# Editing a minibinder against a cyanobacterial SRPBCC domain-containing protein

Target sequence: MQQSINLERFYPHSIDKVWFGLTSRSVLKHWLMENDFEPALGHEFQFFLKSELGQEVIIYCEVITLDPPKQLSYTWREQWMDQPSIVTWTLNSVEDGTWLQLCHSGLDVASPQPLRSPVEIWHSQTCQDAVTIAQPTAGMAAFSIDFGQEWQDRLNQLAEQLLQNPMF

Starting binder sequence: SEKELIKEMKEMIEDMKELVIEMKKASGEEEEIEKAKAIEEIKKEIKEVEKFAKSEESKELLKEILKLYTQLVRLLVRLERKIKEQQ

Folding the sequences together gives this model.
Amino acid sequence: MQQSINLERFYPHSIDKVWFGLTSRSVLKHWLMENDFEPALGHEFQFFLKSELGQEVIIYCEVITLDPPKQLSYTWREQWMDQPSIVTWTLNSVEDGTWLQLCHSGLDVASPQPLRSPVEIWHSQTCQDAVTIAQPTAGMAAFSIDFGQEWQDRLNQLAEQLLQNPMF
Amino acid sequence: SEKELIKEMKEMIEDMKELVIEMKKASGEEEEIEKAKAIEEIKKEIKEVEKFAKSEESKELLKEILKLYTQLVRLLVRLERKIKEQQ
């Protein structure tokens, strides 16, 4: 049973450009969500997703790790979650670009299974080895949020944003 | 009554689960508008049941309802983006 999402993605761009994509409020708005992010330890912020009719999801976050341009993590708490999950971004510069790793841990703890054992919690608190593509598992519940697919789609949008600003 | 509230919330959850399945299959602007209106009605229902969800059981059901609601909004925004890409 996997309790975290681990994705790896290569971008043929400098580490500073990819880092800007993760930490600029305006760039985040275009590939991830509207937000009031600031790159400061302990900064509390929100992501919000709004439909055209104004239906809204609000995600409450706090920056807990900040090591530019290498690592950023923040808590991620949706209204239904008993405890926040954690999103961790790690960047590694290589000869012809940047490897990005995403770990979103703590997701299974927020399951609506309230009186269950804390054993599952410790599995979700550590990042697993990176998974190149988060494939939906056979038998995934049709009603559950597919965070793996969501993150995969968002990382594709990040690639598009990085192309719009060539490295000059 | 509490018994009637619990019954209504459980029915709400089943209806929302069906809507999640329908949202995953939905395409086109007409279905988008229809599903967005359905989600708006659910939003209004959530506000009503939230006023009365005081017991531990109703509070747990409310968490499940809110989880399903976030799934529906995510699916709606995804559908909206897909339609814009086709235009």

The target is an SRPBCC domain-containing protein from Cyanobacteriota, and the binder is a helical minibinder of 87 residues. The binder's helix 3 covers most of the site, lying against the target's strand residues L49, S51 and V57, its loop from E78 to D82, and a helix bearing the acids E150 and D153. Binder helix 2 meets target E52, L53 and Q55, while helix 1 rests on target A142 and F143. All structures and binding effects here are computed rather than measured, so they may be mistaken.

1. The first candidate carries E32K in helix 2 and E80Q in helix 3, and it is a better predicted binder than the start. Both original glutamates sit near the target's negatively charged E52. Binder K32 turns one repulsion into a salt bridge, while Q80 removes the other and keeps its hydrogen bond to the E52 backbone. Better charge matching probably helps, though neither edit is tested alone. This becomes the running best.

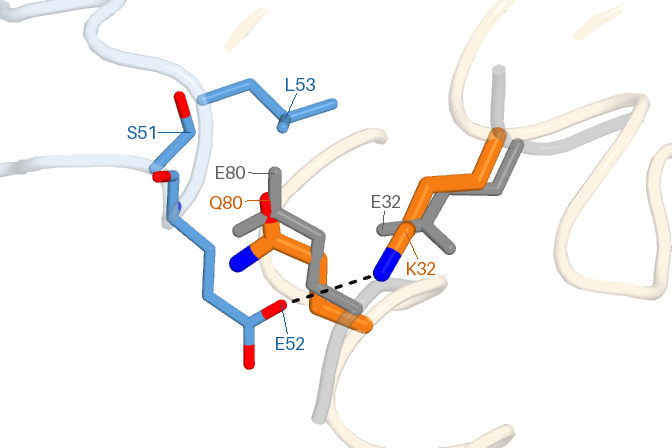
E32K and E80Q near target S51, E52 and L53, with old side chains in gray, new ones in orange and target residues in blue. Dashes in these pictures mark polar contacts in a single prediction; a bond that most other predictions lack is treated as absent in the text.

2. With L66V and R81P, both in helix 3, the modelled interface deteriorates sharply. Valine keeps leucine's contacts with target Q79 and W80. Proline gives up arginine's salt bridge to target D153, and binder K84 loses its bridge to target E52. Proline lacks the backbone NH that a helix uses for hydrogen bonding, so it may distort this end of the binder. Neither edit is kept.

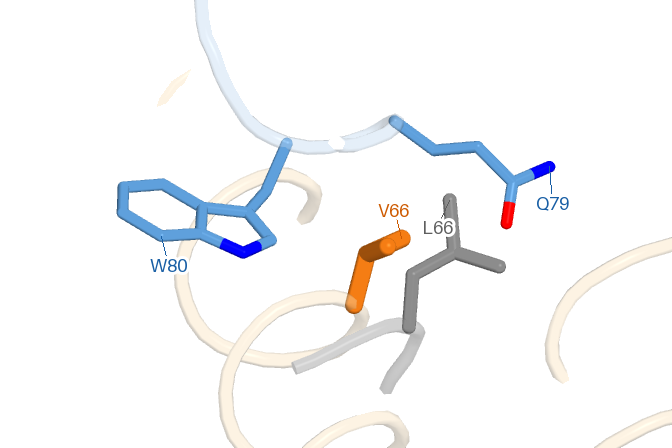
L66V beside target Q79 and W80.

3. V20L in helix 1 and R81E in helix 3 give a poorer predicted binder than the running best. Glutamate cannot replace arginine's bridge to the acidic target D153, and it only grazes target R154. The larger leucine loses valine's contact with target F143. The binder shifts, and its K17, I21 and K24 also leave the target's A142–F143 patch, which may explain the decline.

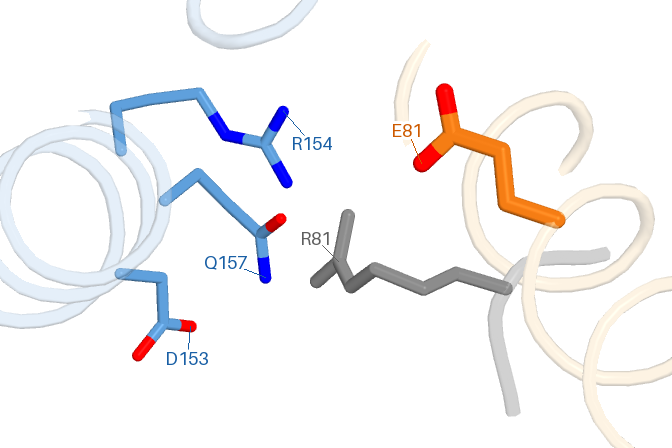
R81E with target D153, R154 and Q157.

4. A candidate combining K24D in helix 1 with T70F in helix 3 is predicted to bind much more weakly. The short aspartate loses lysine's hydrogen bond to the backbone of target A142. Phenylalanine keeps threonine's contact with target V57 and trades I145 for E78, Q79 and W80, while helix 1 comes away from target F143. The ring may be too bulky to let the binder settle.

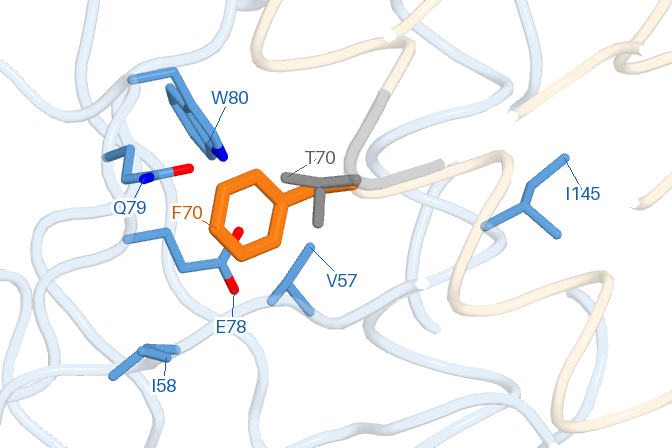
T70F among target V57, E78, Q79, W80 and I145.

5. R78Y and Q80M, both in helix 3, make a far poorer predicted binder. Tyrosine lies against target D153 but forfeits arginine's salt bridge to E150. Methionine finds no stable partner, whereas glutamine touches target S51 and hydrogen-bonds to the E52 backbone. Binder K32 also loses its salt bridge. These less polar side chains seem ill suited to acidic surroundings.

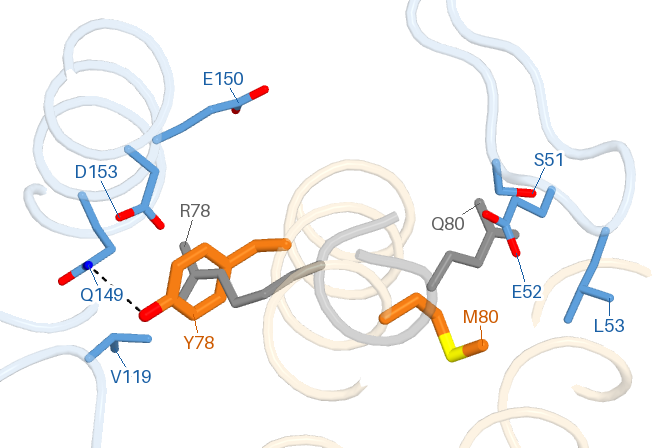
R78Y and Q80M with target S51, E52, E150 and D153.

6. When helix 3 takes L68F and R78M, the modelled interface deteriorates. Leucine only brushes target F143, and phenylalanine makes no lasting contact. Methionine is long and flexible like arginine but uncharged, so its link to target E150 goes. Binder R74 gains a salt bridge to that acid, apparently without compensating, and binder K17 and I21 slip off target F143.

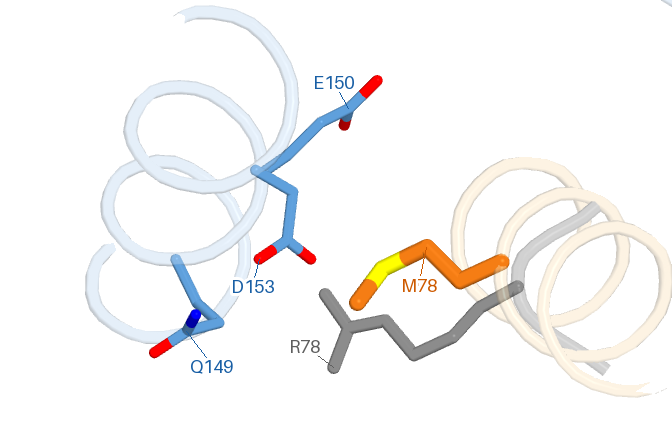
R78M near target Q149, E150 and D153.

7. Next come K24R in helix 1 and R81A in helix 3, and the candidate is predicted to bind more weakly. Arginine extends lysine's backbone hydrogen bonding from target A142 to include A141. Alanine removes the bridge to target D153, along with a positive charge near R154. Binder Y69, T70 and R74 also lose some packing, so the cost may be spread along helix 3.

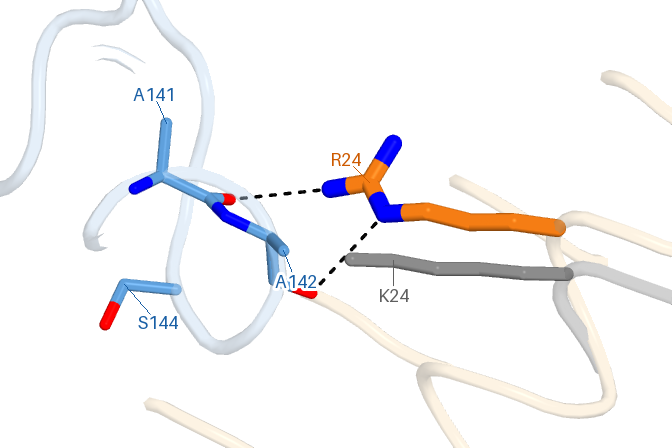
K24R beside target A141, A142 and S144.

8. K17M in helix 1, paired with R74M in helix 3, yields a poorer predicted binder. Binder position 17 touches target F143 either way. At position 74, methionine still lies against target L49 and E150 but loses I145 and the salt bridge to E78, and the binder shifts. Arginine probably suits this spot because its hydrocarbon stem packs while its tip pairs with an acid.

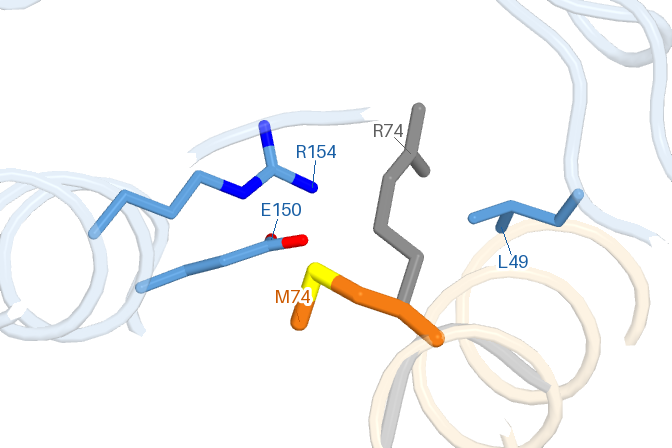
R74M near target L49, E150 and R154, with the old binder laid onto the new pose.

9. The helix 3 edits Q80N and R81S leave predicted binding about the same. Asparagine still touches target E52 but loses S51 and the backbone hydrogen bond. Serine gives up both the bridge to target D153 and the repulsion from R154. New contacts from binder Q71 to target A142, F143 and S144 may compensate. Neither lost bond appears indispensable, and the running best stays unchanged.

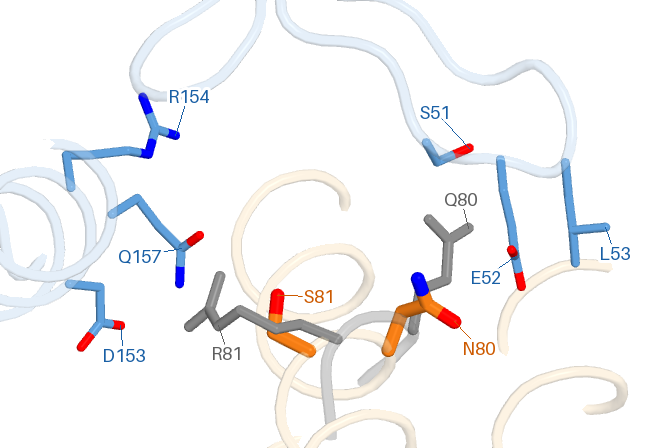
Q80N and R81S with target S51, E52, D153 and R154.

10. With E40D in helix 2 and L61I in helix 3, the modelled interface improves. The shorter aspartate keeps glutamate's hydrogen bond to target Q55 and now also nestles against it, as does binder L76. Position 61 has no stable target contact before or after. A snugger fit around Q55 is a plausible cause, although isoleucine could act within the binder. Both edits join the running best.

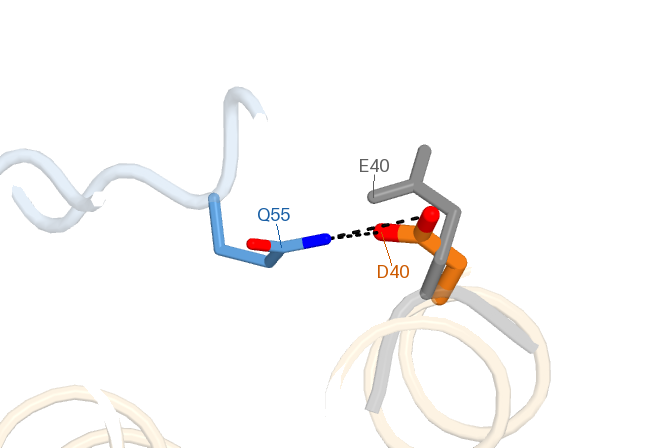
E40D beside target Q55.

11. The candidate bearing K67R and L76H in helix 3 is predicted to bind more weakly. Arginine stays on target W80 and reaches F143 but lacks lysine's salt bridge to D108. Histidine touches target L53 in place of leucine's S51 and Q55. Binder K17 and I21 lose target F143, suggesting that the new contacts come at the expense of helix 1.

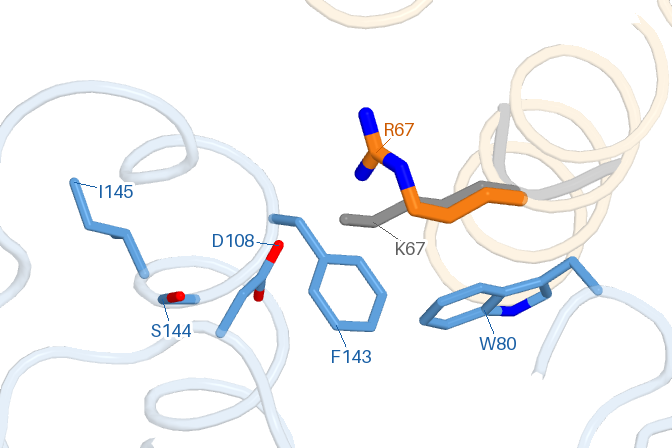
K67R with target W80, D108 and F143.

12. T70S and Q80E, both in helix 3, produce a better predicted binder. Serine keeps threonine's contact with target V57, gives up I145 and hydrogen-bonds to E78, while binder Q71 gains contacts with target A142 and F143. Restoring glutamate at position 80 preserves glutamine's contacts but returns a negative charge beside target E52. The contacts point toward serine as the benefit without proving it. Both edits are carried forward.

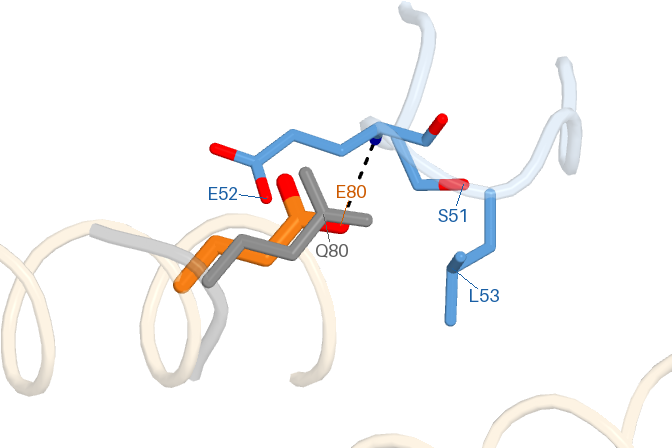
Q80E near target S51, E52 and L53.

13. After Y69G and E80A in helix 3, the modelled interface deteriorates greatly. Glycine loses tyrosine's packing against target V57. Alanine scarcely reaches target E52 and loses glutamate's backbone hydrogen bond and S51 contact. Binder R81 also drops its bridge to target D153. Besides removing contact surface, glycine may loosen the helix through its flexibility.

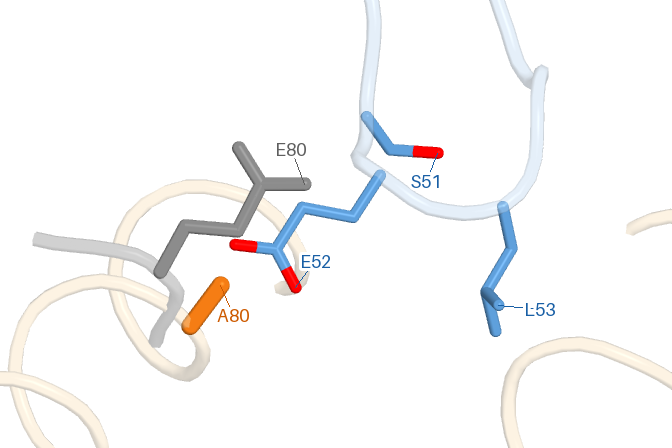
E80A beside target S51, E52 and L53.

14. K17I in helix 1 with V77A in helix 3 makes a poorer predicted binder. Isoleucine adds target G139 and A142 to lysine's F143 contact, but binder V20 and I21 leave that ring and K24 loses its hydrogen bond. Alanine lacks valine's contact with target S51. One residue's extra packing does not appear to repay these losses.

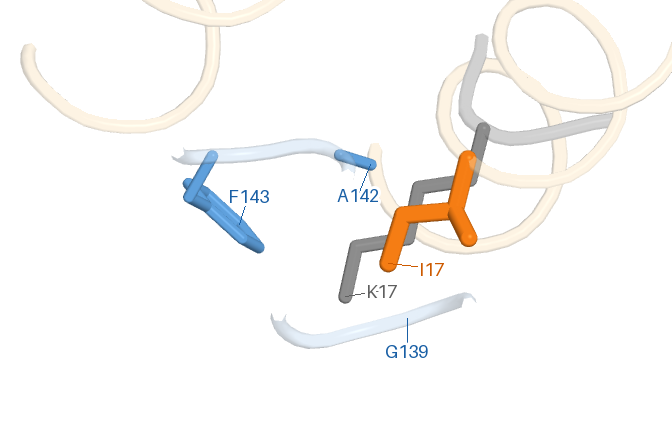
K17I with target G139, A142 and F143.

15. Given R74V and R81K in helix 3, the candidate is predicted to bind far more weakly. Valine retains only target L49, losing I145, E150 and the salt bridge to E78. Lysine, though still positive, does not keep arginine's bridge to target D153. The binder shifts and helix 1 loses contacts, as in the R74M candidate, which suggests that binder R74 helps set the orientation.

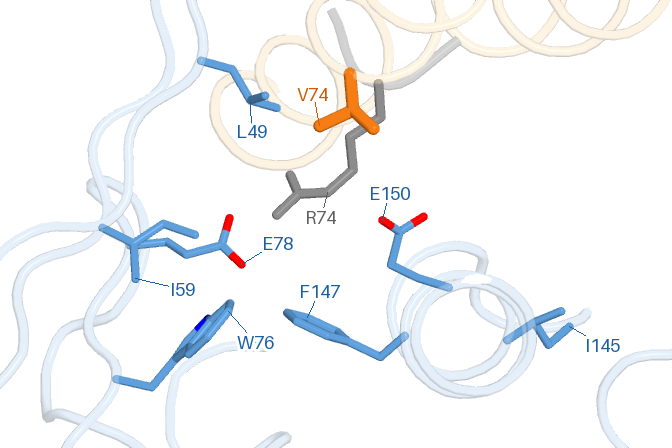
R74V among target L49, E78, I145 and E150.

16. V20F in helix 1 and A36L in helix 2 result in a much poorer predicted binder. Phenylalanine adds target S144 to valine's F143 contact. Leucine touches target L53 and Q55, but the hydrogen bond from alanine's backbone to Q55 disappears. Binder K24 and Q71 lose their bonds to the target's A142 backbone. The added bulk may hold these polar partners apart.

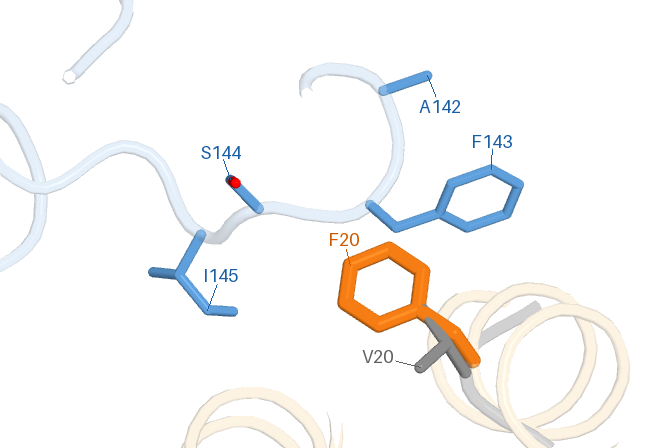
V20F near target A142, F143, S144 and I145.

17. With K67E and E80F in helix 3, the modelled interface deteriorates. Binder position 67 stays against target W80 despite the reversed charge. Phenylalanine touches target E52 and L53 but cannot make glutamate's hydrogen bond. Binder K32 loses its salt bridge, and Q71 lets go of target A142 and F143. These losses may outweigh the relief of repulsion at target E52.

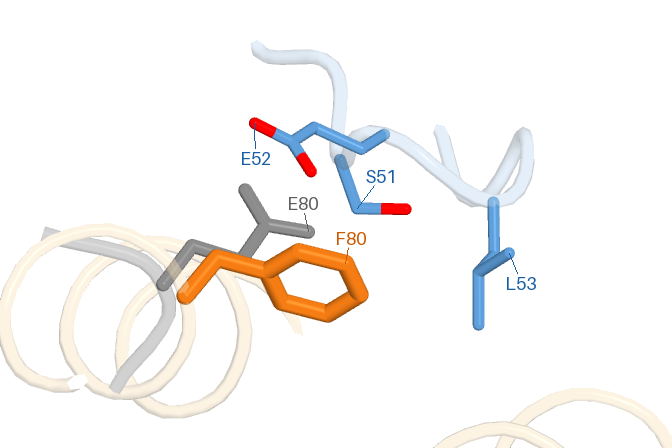
E80F with target S51, E52 and L53.

The best design overall is candidate 12, a far better predicted binder than the start, with a confidently modelled interface. It carries E32K, E40D, L61I and T70S, with position 80 back at its original glutamate.

Final binder sequence: SEKELIKEMKEMIEDMKELVIEMKKASGEEEKIEKAKAIDEIKKEIKEVEKFAKSEESKEILKEILKLYSQLVRLLVRLERKIKEQQ

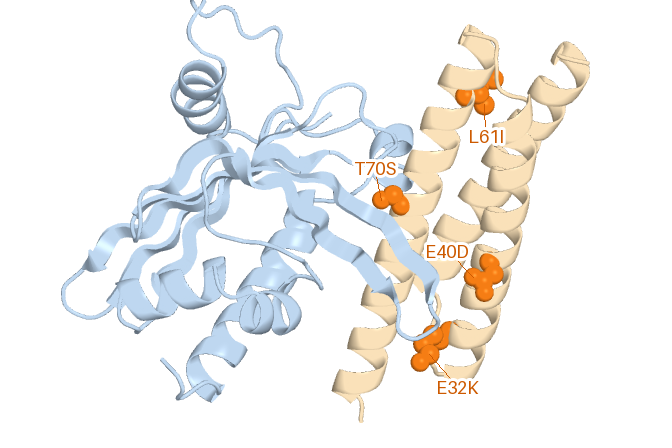
The whole final complex, with the target in pale blue, the binder in pale orange and side chains that differ from the start as orange spheres.

Because the edits come in pairs, what this target wants at any one position is an inference. The predictions favor an interface carried by helix 3, with binder R74 packing on target L49 and I145 and pairing with E78, and binder R78 facing target E150 and D153. Binder R81 also bridges to target D153, although serine is tolerated there alongside Q80N. A small polar serine suits position 70, while binder Y69 and V77 supply packing on target V57 and S51. Position 80 fares best with polar side chains, whether glutamate, glutamine or asparagine.

On helix 2, the predictions favor lysine at 32 opposite target E52, with a small alanine at 36 and aspartate at 40 engaging target Q55. On helix 1, they favor keeping K17, V20 and I21 around target F143, and K24 bonded to the target's A142 backbone, since many poorer candidates lose part of this grip. They disfavor extra bulk at binder positions 20, 36 and 70, hydrophobic replacements at 74, 78 and 80, and proline or glycine within helix 3.